The target is the PTS EIIA type-1 domain-containing protein from Enterococcus.

Target sequence: MFNFLKKKEKFSLVSPVSGDLINLDKVEDQVFSSKAMGDGFAVIPTEKTLYSPINGKVKMVFPTKHAICFQLNNGQDVIVHVGIDTVELNGEGFSVFVKEGDTVKQGQKIIELSEKIFNDSNINLVTMVVLLETSDMNLPRFDKFIKQGEGVIKNDTCY

Starting binder: NKEKEELEKAANEALEELKSGKKVSKKQRKKIQEVLDKLLSAAGSKSIKLNVEGEEMTPRDVFIEIMNLLSQQ

The predicted pose of the binder on its target:
């Protein structure tokens, strides 16, 4: 069975939250900035409600609720990771509205951040959206405000 | 080094459990998810390669394999 028949289906990623859109290399965490897990984008959020950036399925919700892995229809995996070192919060301040196995659509609510963690200046809530099966995608320089639901990436390129 | 070897051992154990044909318990699932967190953190260290099931793999590739098997439970 040749895998290329399924790996080339079209997809798009939208922003999960309104905020400042930046490239992954600007994130202050080498896991993401080195693209060792894949390429994608990041958003410095201006609001506390996050929505699915994809159409597909929920593959895994981390026990600490700071990250969710999704699967696109083409089999590619996407991780949405909220913040830097936020695993250390042990789920405090994260409310998750989806569960493993759910089908989700772009714009469907997935995470609500509490007022406490959202307003805590000591917590970096930059949100990364990463395509796990990618290397450098040669994305352009992002440096703009983006609204929740606006397109960022389509078929391994940007909007 | 020692941290790398411990992670290799944990990853291999997780894969062995997931490939056993038996459904993992909630306790085992949580332990495997903790391995996924460690693999994510390990991805930030330069060009780390893990010896998993007799092959050198990146932490990302090990992460994806374990996550796929866990999601099929």
């Amino acid at each position: 069975m040749f895998n290329f028949l399924k790996k080339k289906e079209k997809f798009s990623l939208v922003s999960p939250v309104s905020g400042d859109l930046i490239n992954l290399d600007k994130v202050e965490d080498q896991v993401f900035s080195s693209k060792a897990m894949g390429d994608g984008f990041a958003v410095i959020p201006t609001e506390k409600t996050l929505y699915s950036p994809i159409n597909g399925k929920v593959k895994m919700v981390f026990p600490t609720k700071h990250a969710i892995c999704f699967q696109l229809n083409n089999g590619q995996d996407v991780i949405v990771h909220v913040g830097i070192d936020t695993v250390e919060l042990n789920g405090e301040g994260f409310s998750v509205f989806v569960k493993e196995g759910d089908t989700v659509k772009q714009g469907q609510k997935i995470i609500e951040l509490s007022e406490k963690i959202f307003n805590d200046s000591n917590i970096n809530l930059v949100t990364m959206v990463v395509l796990l099966e990618t290397s450098d995608m040669n994305l352009p320089r992002f440096d703009k405000f983006i609204k929740q639901g606006e397109g960022v990436i389509k078929n391994d390129t940007c909007y | 080094n020692k941290e790398k070897e411990e992670l290799e051992k944990a990853a291999n154990e997780a894969l062995e459990e997931l490939k056993s044909g038996k459904k993992v318990s909630k306790k085992q699932r949580k332990k495997i998810q903790e391995v996924l967190d460690k693999l994510l953190s390990a991805a930030g260290s330069k060009s780390i390669k893990l010896n998993v099931e007799g092959e050198e793999m990146t932490p990302r590739d090990v992460f994806i394999e374990i996550m796929n098997l866990l999601s099929q439970q």

Everything said here about structure or binding is computed by a structure prediction model, not measured, so real binding may differ.

### Ile64Lys

Relative to the baseline, here the starting design, Ile64Lys is predicted to make a poorer binder of the target. The substitution isn't carried forward.

Ile64 sits on the binder's helix 3, where its greasy side chain rests against the target's Leu132 and Glu133. In the variant, Lys64 has only marginal contact with either. Two new hydrogen bonds appear elsewhere, from binder Gln33 to the target's Glu100 and from binder Arg60 to the backbone of the target's Ala36, but they don't rescue the prediction. A likely reason is polarity: a charged lysine is a poor replacement for isoleucine against Leu132, and the model shows no salt bridge with Glu133 to make up for it.

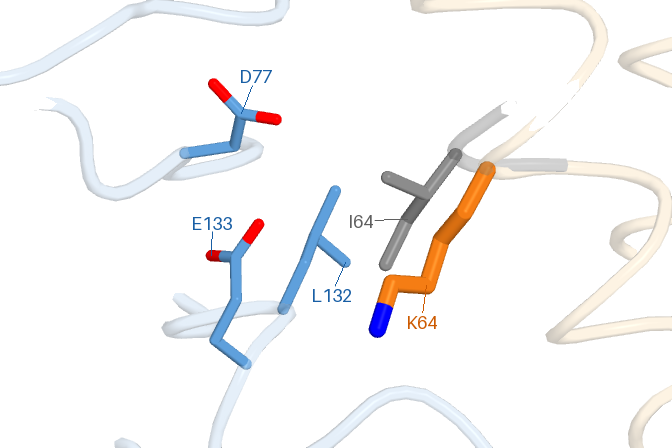
Close-up of Ile64Lys, with the old side chain in gray, the new one in orange, and the target's Asp77, Leu132 and Glu133 in blue. Only one of the repeated predictions is pictured each time, with dashes for its possible hydrogen bonds; the text counts only contacts that most of the models share.

### Gln33Asn

The Gln33Asn variant is a drop: it's modelled as binding the target far worse, so the starting design remains the baseline.

Gln33 is on helix 2 and lies against the target's Pro63. Asn33 still reaches Pro63 and even picks up the target's Met60, so its own contacts don't account for the result. The neighbours do shift. Binder Leu40 swaps the target's Val31 for Phe62, Ile64 loses Leu132, and Arg60 trades a hydrogen bond to the backbone of Thr134 for one to the backbone of Ala36. Asparagine has the same amide as glutamine on a shorter side chain, so the lost length may matter, but that's a tentative reading.

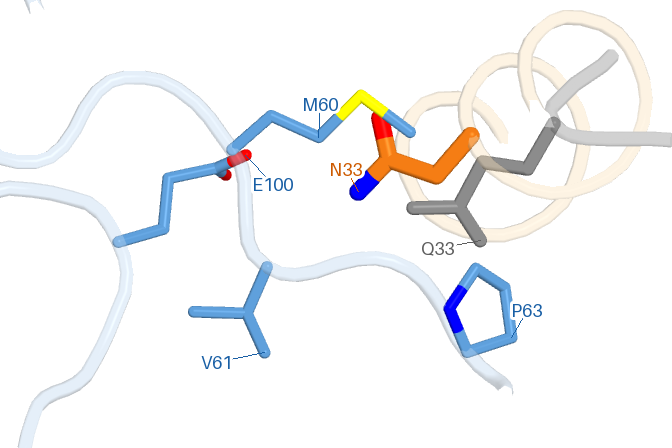
Close-up of Gln33Asn, showing the target's Met60, Val61, Pro63 and Glu100.

### Ala43Gly

Ala43Gly, compared with the baseline, is predicted to reduce affinity for the target by a large margin. The baseline doesn't change.

Ala43, on helix 2, packs its small methyl group on the target's Met37. Glycine has no side chain, and Gly43 is left with only faint contact with Val31, Ser34, Ala36 and Met37. Around it, binder Gln33 gains Met60 and a hydrogen bond to Glu100, while Leu40 trades Val31 for Phe62 and Phe63 loses Cys69. The probable cause is the missing methyl group, though glycine also makes a helix more flexible, and the contacts can't separate the two effects.

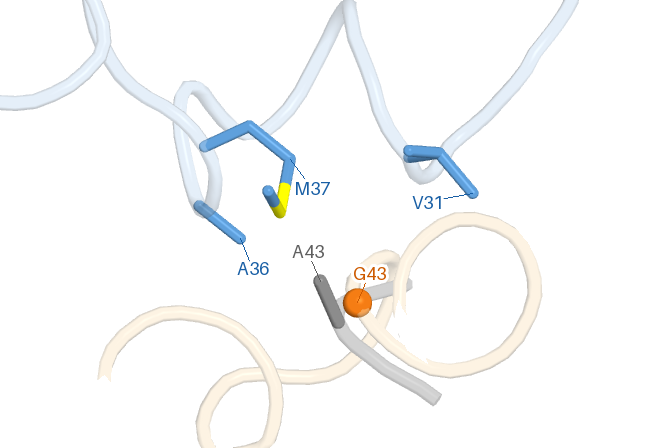
Close-up of Ala43Gly, showing the target's Val31, Ala36 and Met37.

### Ala43Phe

Upon Ala43Phe, the complex with the target is predicted to form far less readily. The alanine stays.

This is the same helix 2 position, now tested with a large aromatic ring instead of no side chain at all. The baseline alanine packs on the target's Met37. For Phe43 the model doesn't settle on a reliable placement, so there are no new contacts worth interpreting. Size is the likeliest problem: phenylalanine suits greasy surroundings, but it's much bulkier than the alanine it replaces.

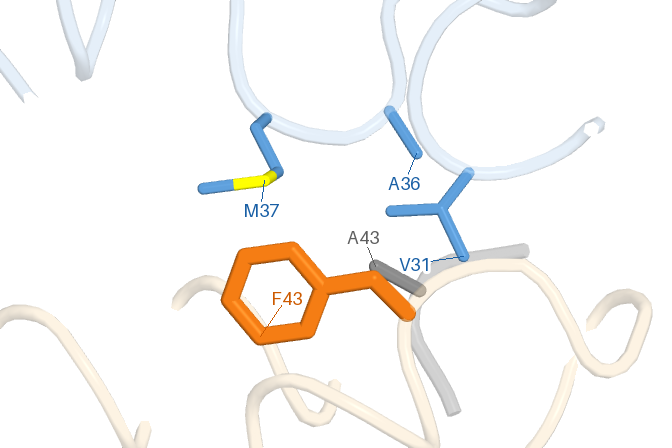
Close-up of Ala43Phe, showing the target's Val31, Ala36 and Met37.

### Leu40Phe

With Leu40Phe, binding is predicted to improve over the baseline. This substitution is kept, and the design carrying it becomes the new baseline.

Leu40 sits on helix 2 and packs on the target's Val31 and Met37. Phe40 keeps both and adds Phe32, Ile79 and His81. There are small costs on helix 3: Phe63 loses Cys69, Ile64 loses Leu132, and Arg60's hydrogen bond to the backbone of Thr134 is replaced by one to the backbone of Glu133. The gain plausibly comes from the larger, flat, apolar ring, which covers more of a mostly greasy patch than leucine can.

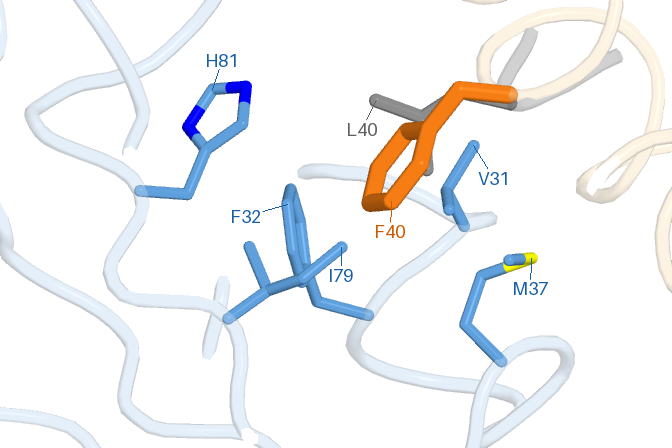
Close-up of Leu40Phe, showing the target's Val31, Phe32, Met37, Ile79 and His81.

### Phe63Leu

The Phe63Leu substitution is predicted to strongly reduce affinity for the target, and it's discarded.

In the current baseline, Phe63 on helix 3 packs on the target's Met37, Phe62 and Ile79. Leu63 keeps only Met37. The binder's Asp37 also loses its packing on Phe62, and Arg60 loses its hydrogen bond to the backbone of Glu133. Leucine is still apolar, so greasiness alone doesn't seem to be enough here. The smaller side chain probably covers too little of the surface that the aromatic ring was filling.

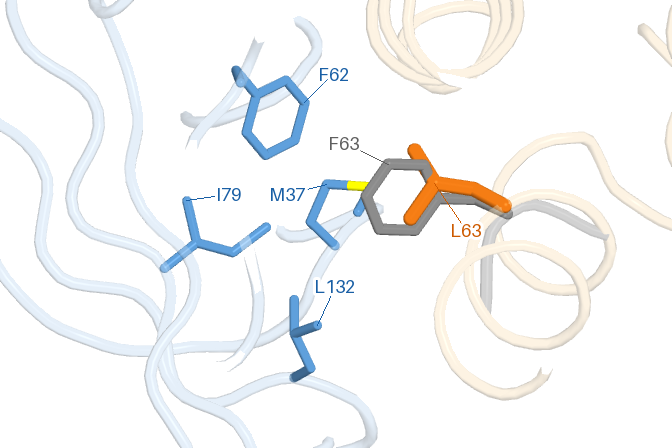
Close-up of Phe63Leu, showing the target's Met37, Phe62, Ile79 and Leu132.

### Phe40Asn

Relative to the baseline, Phe40Asn is expected to make the binder a far poorer binder of the target. Phe40 stays in place.

This revisits the helix 2 position that now holds phenylalanine, packed on the target's Val31, Phe32, Met37, Ile79 and His81. With Asn40 the model gives no dependable arrangement of the complex, so replacement contacts can't be read. A small polar amide is a poor match for a patch made largely of apolar side chains, which probably explains the collapse.

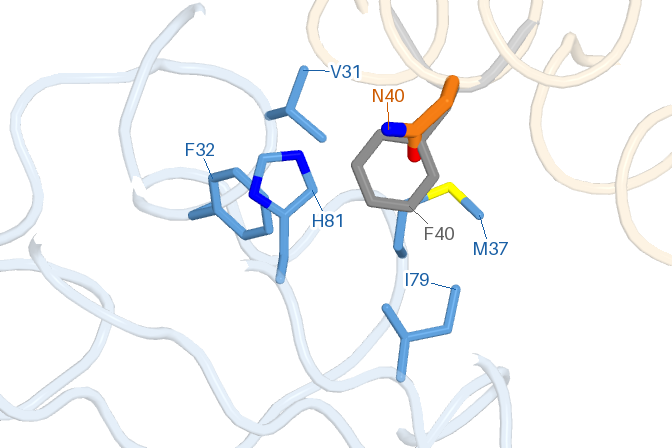
Close-up of Phe40Asn, the variant laid onto the earlier design's pose, showing the target's Val31, Phe32, Met37, Ile79 and His81.

### Phe40Gln

The Phe40Gln variant is also a drop: it's predicted to bind the target worse, and the baseline stands.

Gln40 has the same amide as asparagine on a longer side chain, and this time the model does place it. Of the five target residues that Phe40 touches, only Met37 remains. Nearby, binder Asp37 loses Phe62 and Arg60 stops packing on Glu133, though Arg60 now hydrogen-bonds to the backbone of Leu132 and Thr134 instead of Glu133, and Ile64 regains Leu132. Those gains don't appear to pay for the lost apolar contact, which is the likely reason for the weaker prediction.

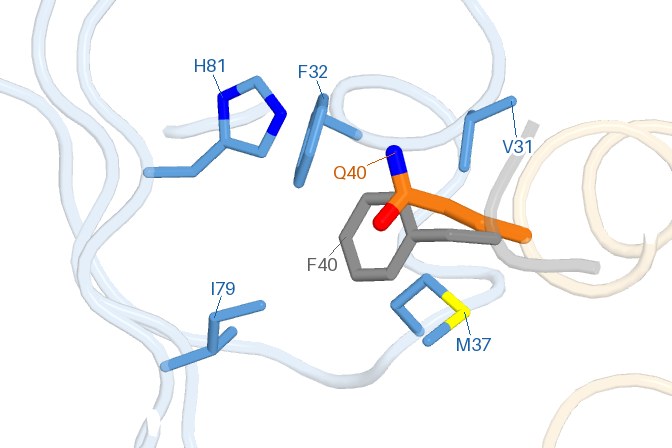
Close-up of Phe40Gln, showing the target's Val31, Phe32, Met37, Ile79 and His81.

### Gln33Arg

Gln33Arg, compared with the baseline, is predicted to reduce affinity for the target substantially. It isn't adopted.

On paper this one looks reasonable. In the baseline, Gln33 packs on the target's Pro63 and hydrogen-bonds to Glu100. Arg33 keeps Pro63 and forms a salt bridge with Glu100. The only listed loss is elsewhere, where binder Arg60 gives up its hydrogen bond to the backbone of Glu133. The contacts don't really explain so large a drop. One possibility is that Arg29, which also pairs with Glu100 in the starting design, makes a second positive charge there redundant.

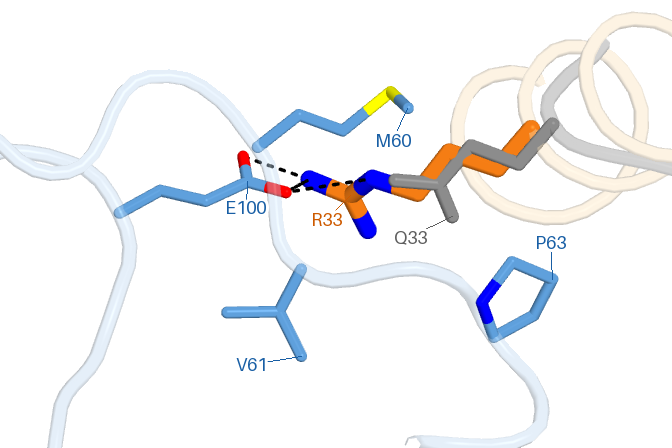
Close-up of Gln33Arg, showing the target's Met60, Val61, Pro63 and Glu100.

### Arg60Leu

Upon Arg60Leu, the complex with the target is modelled as forming far less readily. Arg60 is retained.

Arg60, on helix 3, packs on the target's Met37 and Glu133 and hydrogen-bonds to the backbone of Glu133. Leu60 still packs on both residues, but it has no polar group with which to make that hydrogen bond. Losing the bond, along with a positive charge beside an acidic residue, is the likely source of the penalty.

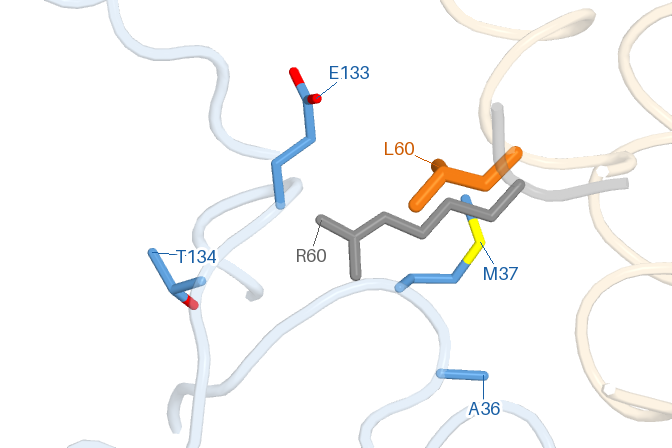
Close-up of Arg60Leu, showing the target's Ala36, Met37, Glu133 and Thr134.

### Asp37Gln

With Asp37Gln, binding is predicted to improve over the baseline. The substitution is carried forward, so the baseline now holds both Phe40 and Gln37.

Asp37 sits on helix 2 and packs on the target's Phe62. Gln37 keeps that contact, adds packing on Pro63, and hydrogen-bonds to Thr64 at both its side chain and its backbone. Glutamine is longer than aspartate and carries no charge, and its amide can both donate and accept hydrogen bonds. The extra reach and the new polar contacts probably account for the gain.

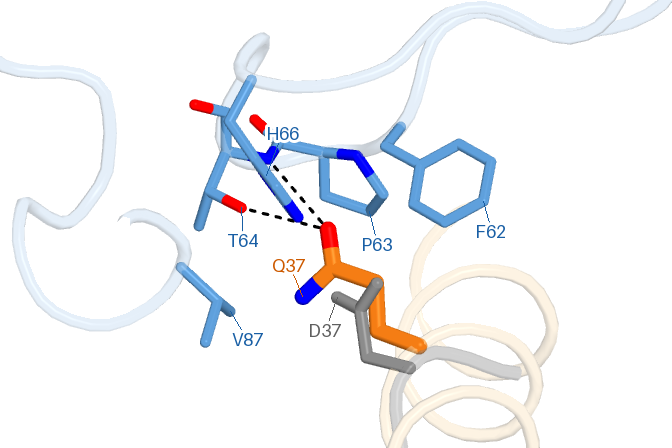
Close-up of Asp37Gln, showing the target's Phe62, Pro63, Thr64, His66 and Val87.

### Phe63His

The Phe63His substitution is predicted to cut affinity for the target sharply, and it's rejected.

Phe63 again starts from packing on the target's Met37, Phe62 and Ile79, and His63 keeps only Met37, just as leucine did. Histidine is aromatic, but its ring is smaller and polar. That suggests a ring by itself isn't sufficient at this helix 3 position, and that it also needs to be large and apolar.

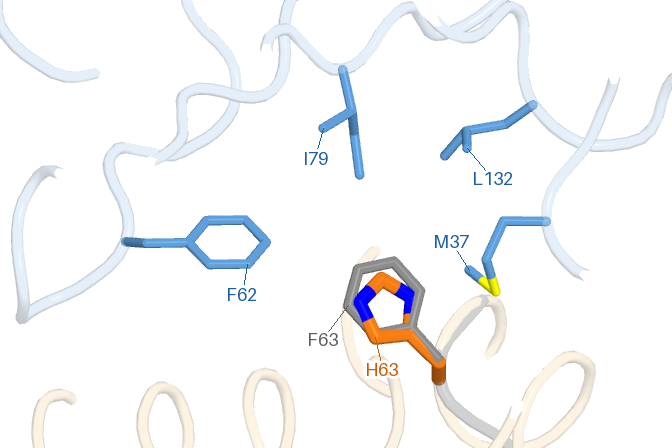
Close-up of Phe63His, showing the target's Met37, Phe62, Ile79 and Leu132.

### Ala43Tyr

Relative to the baseline, Ala43Tyr is predicted to make a far poorer binder of the target. Ala43 stays.

Tyr43 packs on the target's Met37, as the alanine does, so the contact at the position itself survives. The losses are around it: binder Phe40 comes off Val31, and both Arg60 and Phe63 come off Met37. The bulky side chain probably displaces neighbours that were doing useful work, which would also fit the poor result with phenylalanine here.

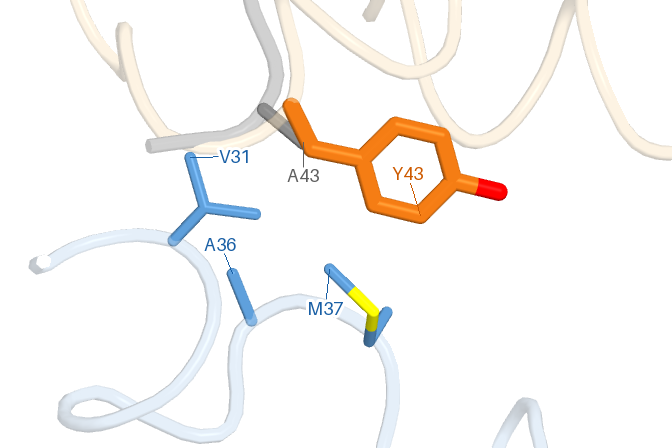
Close-up of Ala43Tyr, showing the target's Val31, Ala36 and Met37.

### Gln72Glu

The Gln72Glu variant is no gain, no loss: predicted binding is about the same, and the baseline is left as it is.

Gln72 lies near the end of helix 3 and has no steady contact with the target. Glu72 has none either. The substitution adds a negative charge, but apparently too far from the target to matter much.

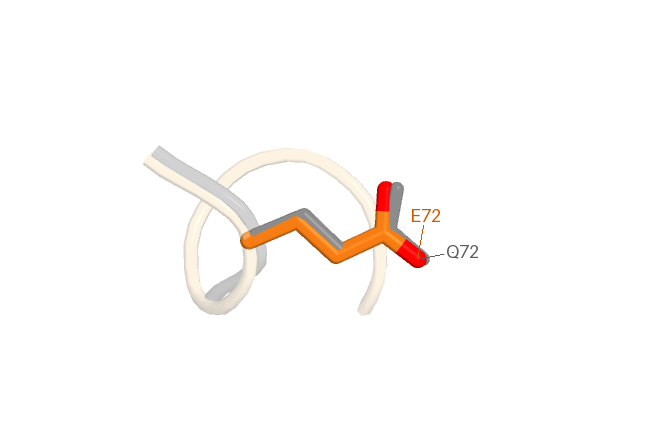
Close-up of Gln72Glu, with no target residue close enough to be drawn.

### Ser41Glu

Ser41Glu, compared with the baseline, is predicted to roughly preserve affinity for the target. It isn't carried forward.

Ser41, on helix 2, just grazes the target's Val31. Glu41 packs on Val87 instead, and binder Gln37 picks up packing on Thr64, His66 and Val87. More contacts, then, but no clear benefit. One plausible reason is that a charged side chain gains little from lying against an apolar valine.

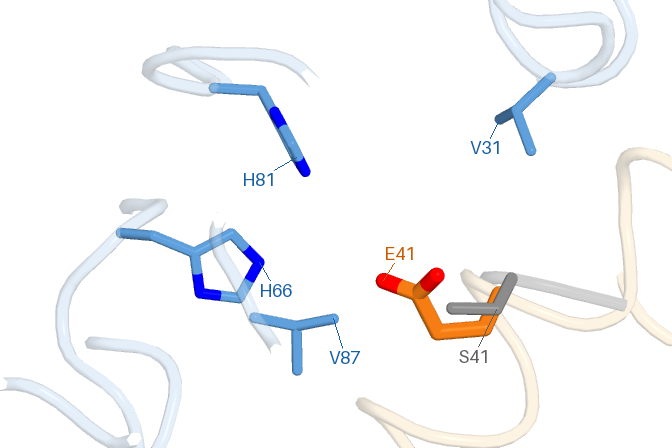
Close-up of Ser41Glu, showing the target's Val31, His66, His81 and Val87.

### Glu34Val

Upon Glu34Val, the complex with the target is expected to form about as readily as before. The baseline keeps Glu34.

Glu34 is on helix 2 and only brushes the target's Pro63. Val34, being apolar, packs on that proline properly. The chemistry is sensible, but a single small contact is probably too little to shift the prediction.

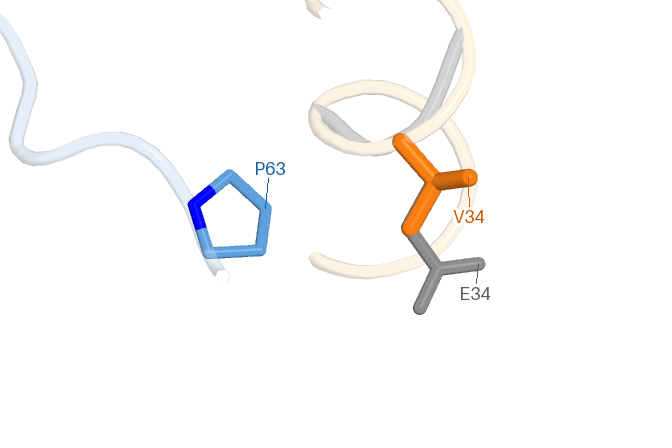
Close-up of Glu34Val, showing the target's Pro63.

### Lys46Ser

With Lys46Ser, predicted binding holds steady versus the baseline, and the substitution isn't adopted.

Lys46 is in a loop and has slight contact with the target's Ser34. The shorter Ser46 has no steady contact at all. Since so little was there to lose, the flat result is unsurprising.

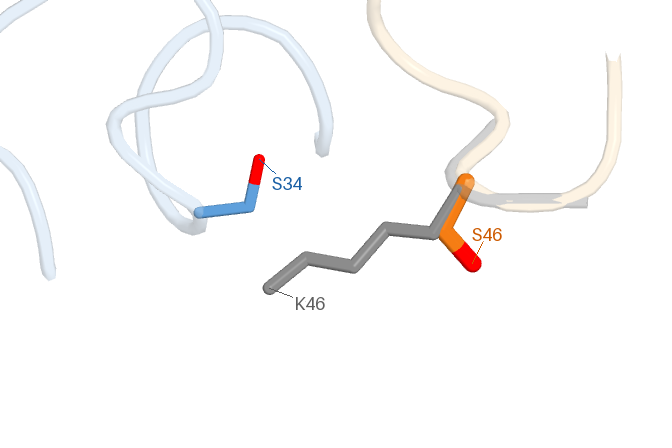
Close-up of Lys46Ser, showing the target's Ser34.

### The best design

The best design overall is the starting binder with Asp37Gln/Leu40Phe, and it's predicted to bind far better than the start.

Final binder: NKEKEELEKAANEALEELKSGKKVSKKQRKKIQEVLQKLFSAAGSKSIKLNVEGEEMTPRDVFIEIMNLLSQQ

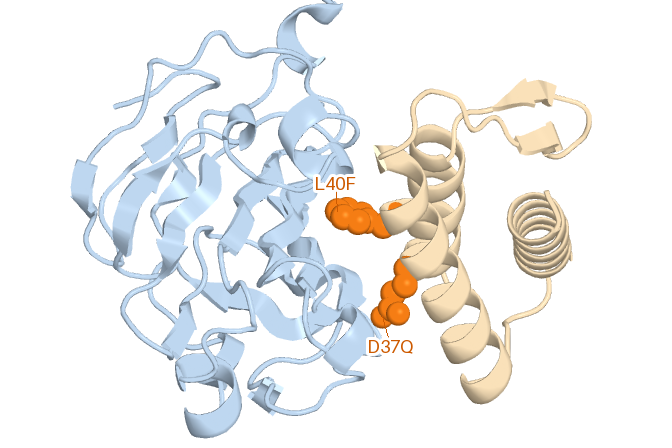
The whole final complex, with the target in pale blue, the binder in pale orange, and the side chains that differ from the start as orange spheres.

### What this target wants from a binder

The predictions favor two binder helices laid over a greasy patch, with polar contacts around it. Position 40 is central. It wants a large apolar ring, which reaches the target's Val31, Phe32, Met37, Phe62, Ile79 and His81 in the final model. Leucine is weaker there, and the polar amides tried are worse than phenylalanine. Position 63 also wants phenylalanine, since neither leucine nor histidine holds on to Phe62 and Ile79.

Position 43 calls for something small but not absent. Alanine is favored over glycine, phenylalanine and tyrosine, so avoid both emptying this spot and filling it with a ring. At position 64, keep an apolar side chain and avoid lysine.

Among the polar positions, glutamine at 37 is favored over aspartate, with hydrogen bonds to Thr64. Glutamine is also the best of the three residues tried at 33, though the contacts don't fully say why asparagine and arginine do so badly. Arginine at 60 is strongly favored over leucine. Its hydrogen bond moves around between models and isn't among the final contacts, so the charge near Glu133 may matter as much as any one bond.

Positions 34, 41, 46 and 72 look tolerant of the single changes tried. The broader lesson is that an added contact, even a salt bridge, doesn't guarantee a better prediction. What it replaces and what it does to its neighbours count too.